# Designing a minibinder against dihydroneopterin aldolase

The target is dihydroneopterin aldolase from Actinomycetes.

Target sequence: MTADLTGALLGTNADLVTLTGVSAVGHHGVFAHEKRDGQTFVVDVTCRLRRPAREDRLETTVDYGALAGQVVALIEGGPYDLIETLADVIADACLAQPLVDAAVVTVHKPEAPMPVRVADAAVTVARVR

Starting binder sequence: LSEAMKKAFEKALKDKEDEDRFIKWLIYKIGYYLHRYGGVSEEDVLKLEDALQEAAKKMNDEEKKKFAYILFDILDALEKAAEANQ

Computed backbone of the complex, before any changes:
Amino acid sequence: MTADLTGALLGTNADLVTLTGVSAVGHHGVFAHEKRDGQTFVVDVTCRLRRPAREDRLETTVDYGALAGQVVALIEGGPYDLIETLADVIADACLAQPLVDAAVVTVHKPEAPMPVRVADAAVTVARVR
Amino acid sequence: LSEAMKKAFEKALKDKEDEDRFIKWLIYKIGYYLHRYGGVSEEDVLKLEDALQEAAKKMNDEEKKKFAYILFDILDALEKAAEANQ
């Protein structure tokens, strides 16, 4: 689903703010041991700005430090059964910012219990205002 | 459980690491169904899962394969019972 999402956004002449690899321990999952013990989740976020930053001022763009802190708090909160739900909640938080008119959020669950070998399990959601 | 999942299961039994991974996953899935559909508390599910994983550590190769098949059959039965109650 998520290959080349950056390519789709590039067709809009819009600036993107990206956080890659925001990491924290959360307790999301349907299994009892996941809720008890927790595991590391890793989040990537891309926010599309409604207009370019202006006058070299922080108020005209996304404060990515504040956003990173918010993403960590969301990973640590909930918990939710599905990482799709976590991704939706993070995307909502991004879109709550007036300057953001689209968000792409990927939630990685690299330690997910699996019956076969996988390197990673991830969900990507994309929202446009 | 699907025919594809049974084939993956039987393939996993050929390698000790794959077998251990599959057994762990079966235990967790059984716990999920017991809690979600069987009325077993999360606390009791955790006790059961821990006991099963500790028992598996003490098994030899032949015992572990038999154990894996038992877990697979239990999960299959739980899954079918849950589907019948929809």
């Amino acid at each position: 689903m998520t290959a080349d999402l950056t390519g789709a956004l590039l067709g809009t002449n819009a600036d993107l703010v990206t956080l890659t690899g925001v990491s924290a321990v959360g307790h999301h999952g349907v299994f009892a041991h996941e809720k008890r013990d927790g595991q590391t989740f890793v989040v990537d976020v891309t926010c599309r700005l409604r207009r370019p930053a202006r006058e070299d001022r922080l108020e005209t763009t996304v404060d990515y430090g504040a956003l990173a802190g918010q993403v960590v708090a969301l990973i640590e909160g909930g918990p939710y059964d599905l990482i799709e739900t976590l991704a939706d909640v993070i995307a909502d938080a991004c879109l709550a910012q007036p300057l953001v008119d689209a968000a792409v959020v990927t939630v990685h669950k690299p330690e997910a219990p699996m019956p076969v070998r996988v390197a990673d399990a991830a969900v990507t959601v994309a929202r446009v205002r | 459980l699907s025919e594809a999942m049974k084939k993956a299961f039987e393939k996993a039994l050929k390698d000790k690491e794959d077998e251990d991974r599959f057994i762990k996953w079966l235990i967790y899935k059984i716990g999920y169904y017991l809690h979600r559909y069987g009325g077993v508390s999360e606390e009791d599910v955790l006790k059961l899962e821990d006991a099963l994983q500790e028992a598996a550590k003490k098994m030899n190769d032949e015992e572990k394969k038999k154990f894996a098949y038992i877990l697979f059959d239990i999960l299959d039965a739980l899954e079918k019972a849950a589907e019948a109650n929809q």

All structures and binding outcomes described here are computed predictions, and none has been measured in an experiment.

## R21->T

Problem: Binder R21, in helix 2, lies against target M114, P115, V116 and R117, close to the positive charge of R117. What happens when it becomes a small, neutral threonine?

Solution: The modelled interface deteriorates, so R21 stays. T21 only grazes target M114 and P115. The packing of the long arginine side chain probably outweighs any repulsion between the like charges.

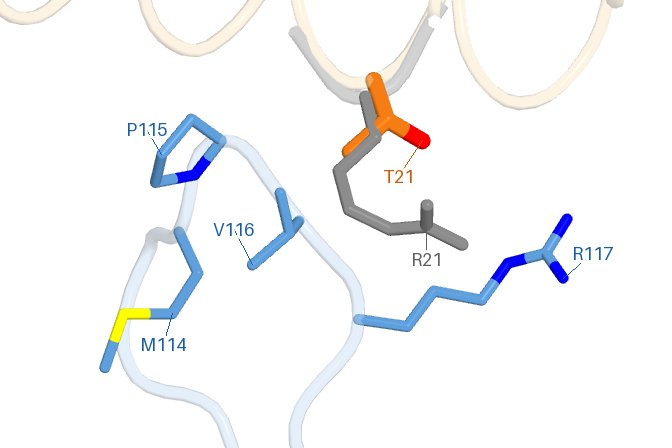
R21->T, with the old side chain in gray, the new one in orange, and target M114, P115, V116 and R117 in blue. These views use one predicted model apiece and draw its polar contacts as dashes; the text goes by what most predictions agree on, which may be fewer bonds.

## V45->L and L46->G

Problem: In binder helix 3, V45 brushes target A32, while L46 rests against target A32, H33 and R36. How does a variant with V45->L and L46->G fare?

Solution: The modelled interface deteriorates sharply, and both changes are dropped. The binder has no reliable predicted placement. Glycine removes a packing side chain and tends to destabilize helices, which makes it the likelier cause.

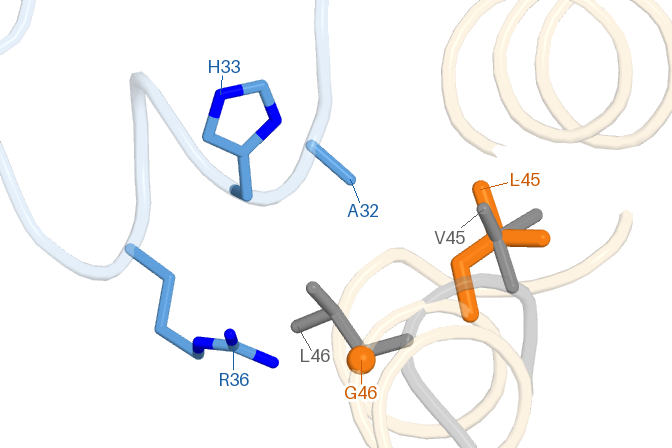
L46->G and V45->L beside target A32, H33 and R36.

## M5->E and L46->Y

Problem: M5->E puts a charge in binder helix 1, where methionine lightly touches target P115. L46->Y replaces the leucine facing target A32, H33 and R36 with an aromatic residue. What is the result?

Solution: Neither is kept, because the modelled interface deteriorates greatly. The pose is too uncertain to read contacts from. Tyrosine may be too bulky here, or glutamate may be unwelcome near the nonpolar proline.

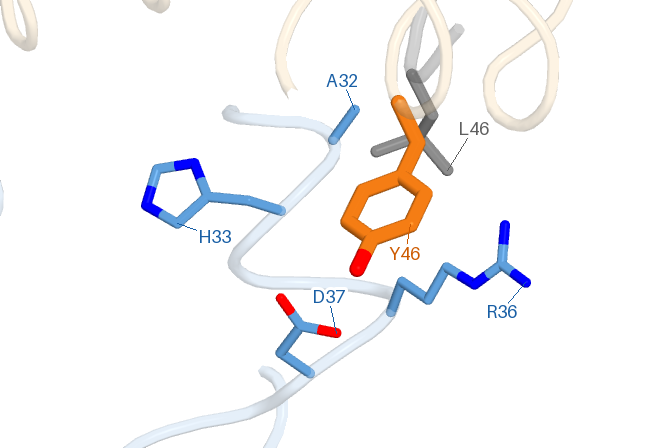
L46->Y with target A32, H33, R36 and D37.

## D18->E and F22->W

Problem: Binder D18 forms a salt bridge with target R117, and binder F22 sits against target P115. What if both helix 2 residues grow, through D18->E and F22->W?

Solution: The modelled interface deteriorates, leaving the starting sequence as the best design so far. W22 keeps the contact with target P115 and adds a hydrogen bond to its backbone, but E18 merely skims that proline. The salt bridges from binder positions 15 and 18 to target R117 vanish, and binder R21 loses its packing against target M114 and V116. These losses seem to outweigh the new bond.

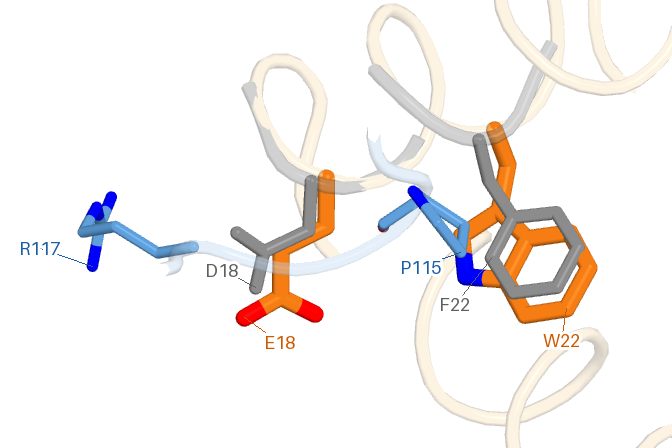
F22->W and D18->E near target P115 and R117.

## Y28->W

Problem: Binder Y28, in helix 2, nestles against target F31, H33 and P113. How does the larger ring system of tryptophan do here?

Solution: The modelled interface improves, and W28 is carried forward. It keeps the same neighbours and gains a hydrogen bond to target H33. Its indole offers both a broad face and an NH donor, which likely suits this cluster of rings.

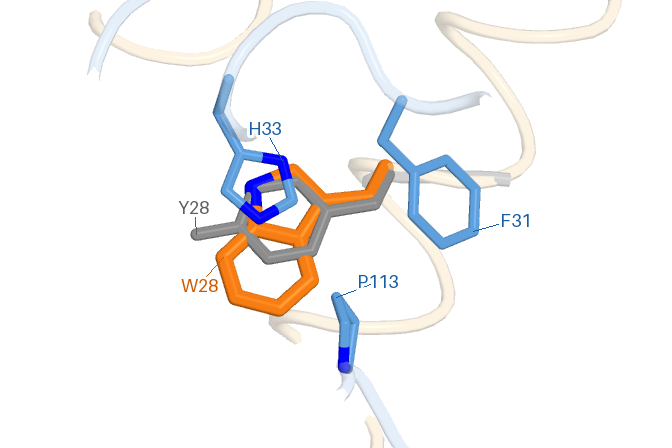
Y28->W among target F31, H33 and P113.

## R21->Q

Problem: In the best design so far, binder R21 runs along target P115, V116 and R117. What does glutamine, uncharged but longer than threonine, do in its place?

Solution: With glutamine, the modelled interface deteriorates, and arginine remains. Q21 forms hydrogen bonds to the backbone of target M114 and V116, but the earlier packing is gone. Such bonds largely replace bonds to water, so they may be poor compensation.

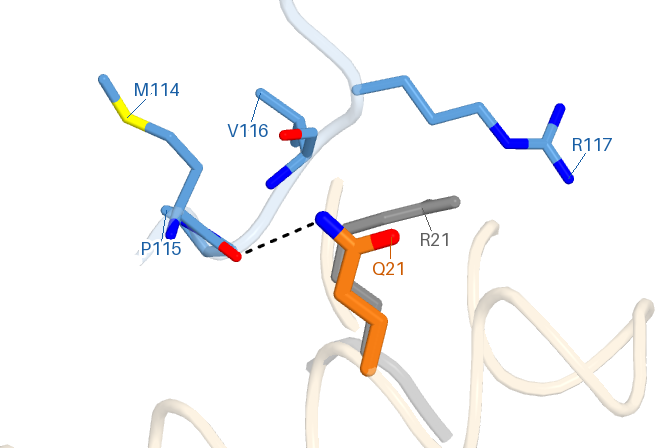
R21->Q alongside target M114, P115, V116 and R117.

## E42->D and L46->M

Problem: Binder E42, in helix 3, just reaches target A32 and K35, while binder L46 meets target A32, H33 and R36. What comes of two conservative changes, E42->D and L46->M?

Solution: The modelled interface deteriorates markedly, and the pair is discarded. D42 gains a salt bridge with target K35, while M46 holds on to target A32 and R36 but loses H33. Leucine's branched shape may fit better than flexible methionine, although this variant cannot separate the two changes.

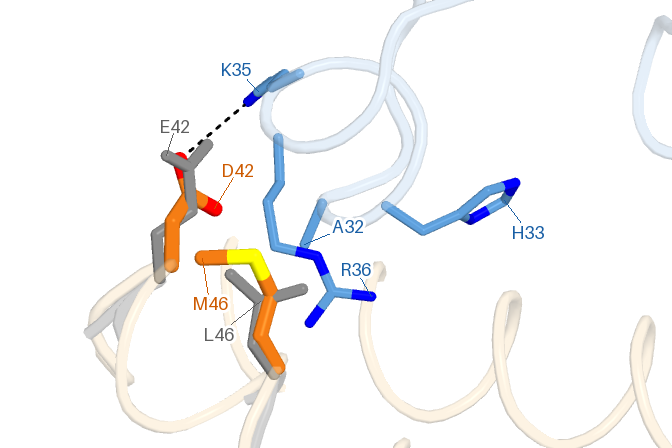
L46->M and E42->D facing target A32, H33, K35 and R36.

## R21->Q and W28->S

Problem: Binder R21 contacts target P115, V116 and R117, and binder W28 contacts target F31, H33 and P113. What happens when R21->Q is combined with W28->S?

Solution: The modelled interface deteriorates, so R21 and W28 stay. Q21 again trades packing for backbone hydrogen bonds. S28 still touches target F31 and hydrogen bonds to H33, but no longer packs against H33 or P113. Since R21->Q is unfavorable alone, serine's share is unclear.

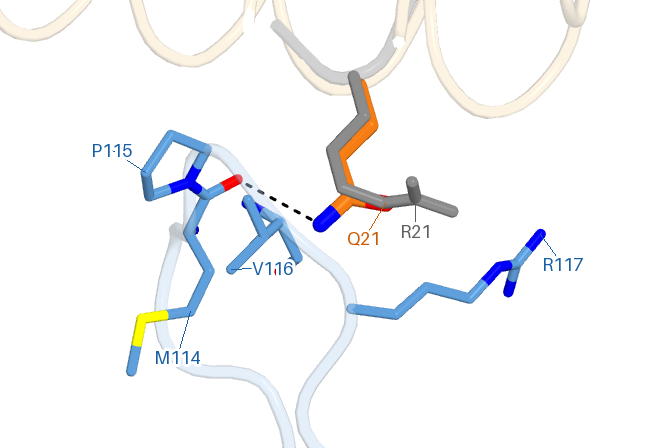
R21->Q in this variant, with target M114, P115, V116 and R117.

## E42->K

Problem: Binder E42 makes only glancing contact with target A32 and K35. Does reversing its charge with lysine matter?

Solution: It does: the modelled interface deteriorates, and E42 is retained. K42 has just a faint contact with target K35. Placing one lysine near another plausibly turns a weak attraction into repulsion.

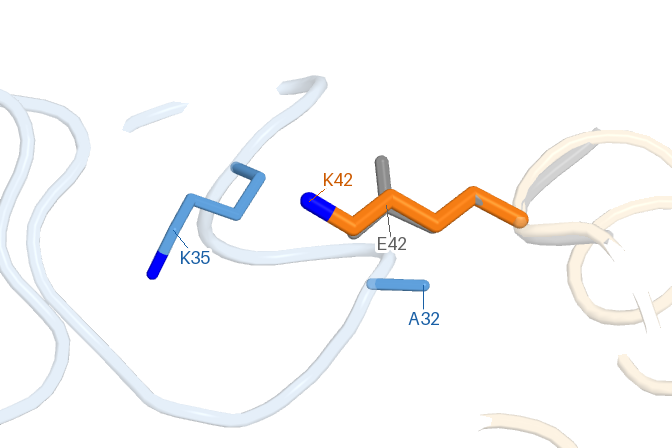
E42->K near target A32 and K35.

## L46->I and E49->K

Problem: L46->I swaps the binder leucine against target A32, H33 and R36 for its isomer. E49->K reverses a helix 3 charge at the fringe of target A32 and H33. How does the pair fare?

Solution: The modelled interface deteriorates severely, and neither change survives. No trustworthy pose emerges. Isoleucine branches closer to the backbone and may fit poorly, or the added positive charge may be unfavorable near target K35 and R36.

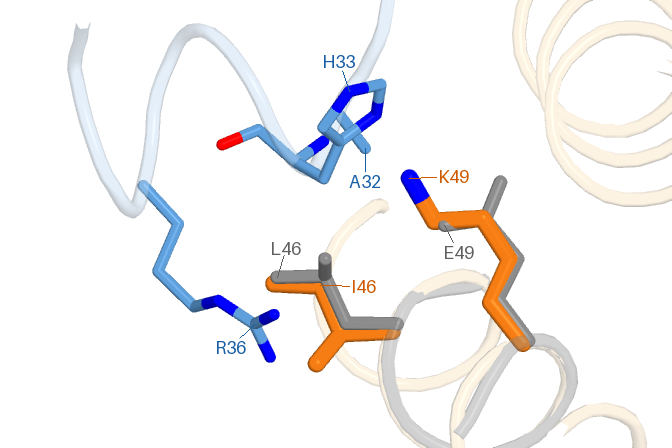
L46->I and E49->K laid onto the earlier design's pose, with target A32, H33 and R36.

## R21->E

Problem: Binder R21 lies across target P115, V116 and R117. Glutamate would offer R117 an opposite charge on a shorter side chain. What is the net effect?

Solution: Arginine keeps its place, as the modelled interface deteriorates. E21 makes no lasting contact with the target. Together with threonine and glutamine, this suggests that reach and packing matter more here than complementary charge.

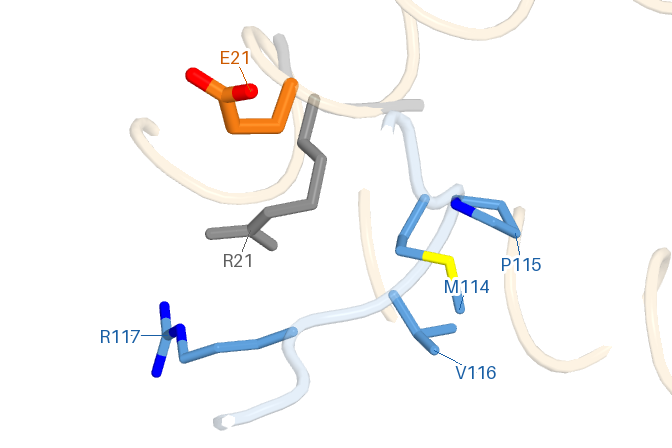
R21->E with target M114, P115, V116 and R117.

## K29->M and D50->E

Problem: Binder K29, in helix 2, leans on target F31, and binder D50, in helix 3, forms a salt bridge with target R36. What follows from K29->M and D50->E?

Solution: The modelled interface improves, and both changes enter the best design so far. M29 still lies against target F31, while E50 loses the salt bridge and finds no stable partner. An uncharged, hydrophobic neighbour probably suits the phenyl ring better, though neither change is tested alone.

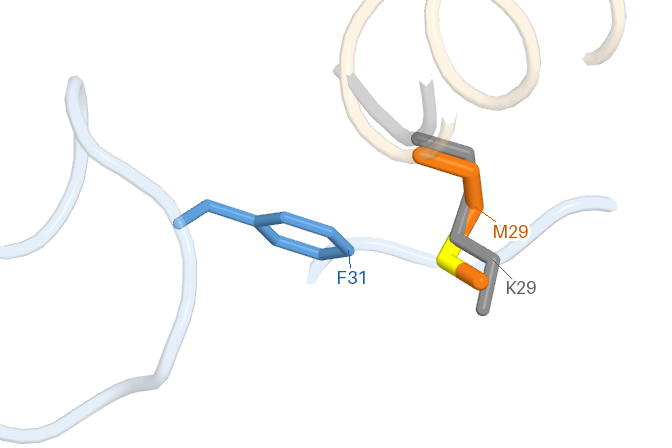
K29->M against target F31.

## D15->A and V45->F

Problem: Binder D15, in a loop, now only brushes target R117, and binder V45 grazes target A32. What do D15->A and V45->F do together?

Solution: The modelled interface deteriorates steeply, and both are set aside. The binder cannot be placed with confidence, so contacts offer no explanation. Phenylalanine might crowd the target helix, or alanine might remove a useful attraction to target R117.

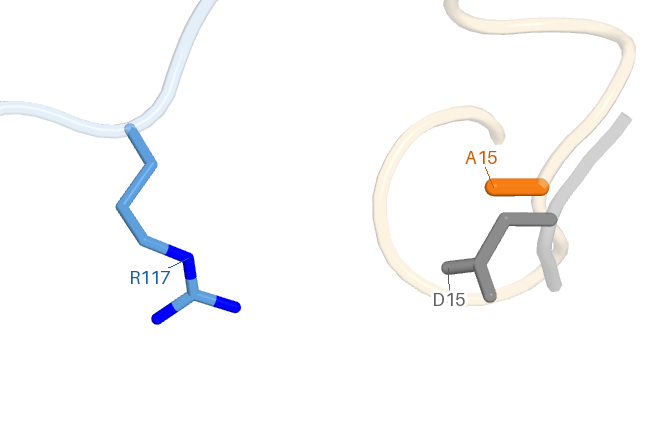
D15->A near target R117.

## W25->F and Q53->F

Problem: Binder W25, in helix 2, covers target M114 and P115, while binder Q53, in helix 3, has no consistent target contact. What if both become phenylalanine?

Solution: Both are carried forward, because the modelled interface improves. F25 reaches target F31 and P113 as well as M114 and P115, and binder M5 now settles against P115. F53 stays out of steady contact. The smaller ring at 25 appears to fit better between the two target loops, but a contribution from F53 cannot be excluded.

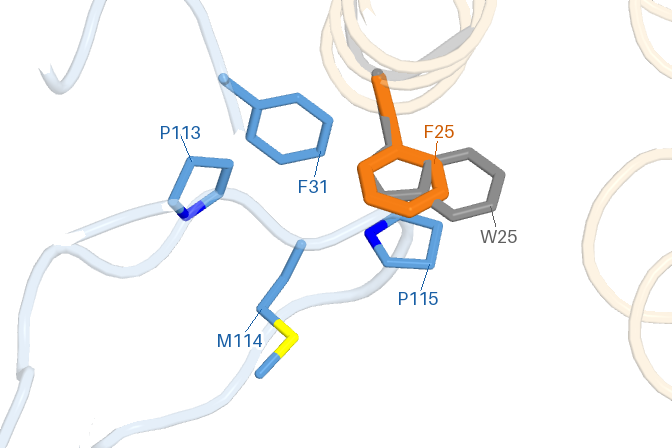
W25->F among target F31, P113, M114 and P115.

## E54->N

Problem: Binder E54, in helix 3, has no regular partner on the target. What does replacing it with neutral asparagine do?

Solution: The modelled interface is essentially unchanged, and E54 stays. N54 also lacks a steady contact, which probably explains the indifference. Binder V45 packs more closely against target A32, without evident benefit.

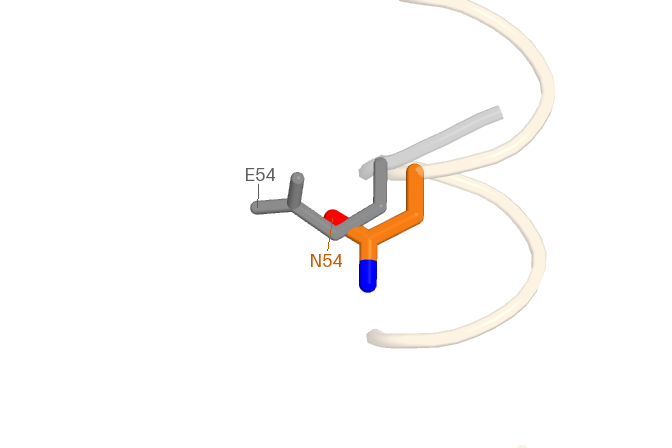
E54->N, with no target residue close enough to be drawn.

## M5->L and R21->T

Problem: Binder M5 now rests on target P115, and binder R21 spans target P115, V116 and R117. How does a variant with M5->L and R21->T compare?

Solution: The modelled interface deteriorates substantially, and neither is adopted. L5 keeps the contact with target P115, but T21 retains only V116. Binder E17 gains packing against target R117, while binder E42 loses its packing against target A32. Shortening R21 likely hurts as it did before, though the larger drop could reflect L5 or the changes adopted since.

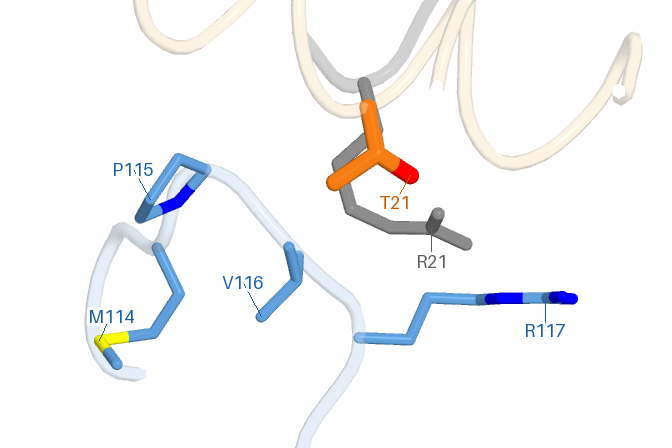
R21->T in this variant, beside target M114, P115, V116 and R117.

## The final design

The best design overall carries W25->F, Y28->W, K29->M, D50->E and Q53->F. Its modelled interface improves greatly on the start and is predicted with confidence.

Final binder sequence: LSEAMKKAFEKALKDKEDEDRFIKFLIWMIGYYLHRYGGVSEEDVLKLEEALFEAAKKMNDEEKKKFAYILFDILDALEKAAEANQ

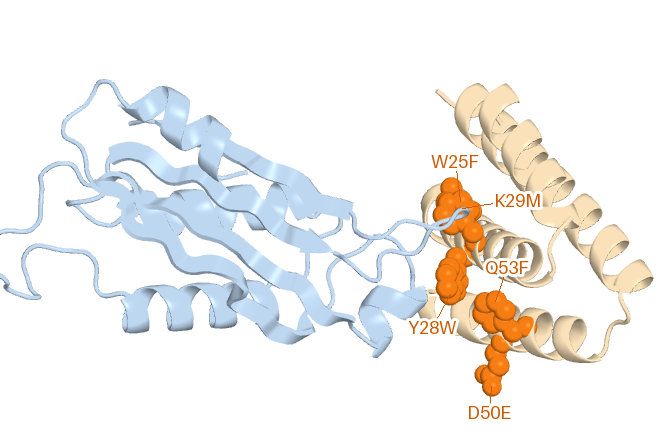
The whole final complex, with the target in pale blue, the binder in pale orange and side chains that differ from the start as orange spheres.

## What this target wants from a binder

The predictions favor a hydrophobic, aromatic face on binder helix 2, laid across the target loops around F31 and P115. That means phenylalanine at 25, tryptophan at 28 with its hydrogen bond to target H33, and methionine at 29, supported by binder M5, F22 and Y32. Of the adopted changes, only Y28->W shows its benefit in isolation.

They also favor a long arginine at binder position 21, even beside target R117, which forms salt bridges with binder E17 and D18. On helix 3, the preferred residue at 46 is leucine, facing target A32, H33 and R36. Every variant that replaces it fares far worse in the model, although each carries a second change.

The predictions argue against shorter side chains at binder position 21, lysine at 42 and, less certainly, larger residues at 45. Above all, they discourage giving up packing to gain a hydrogen bond or salt bridge.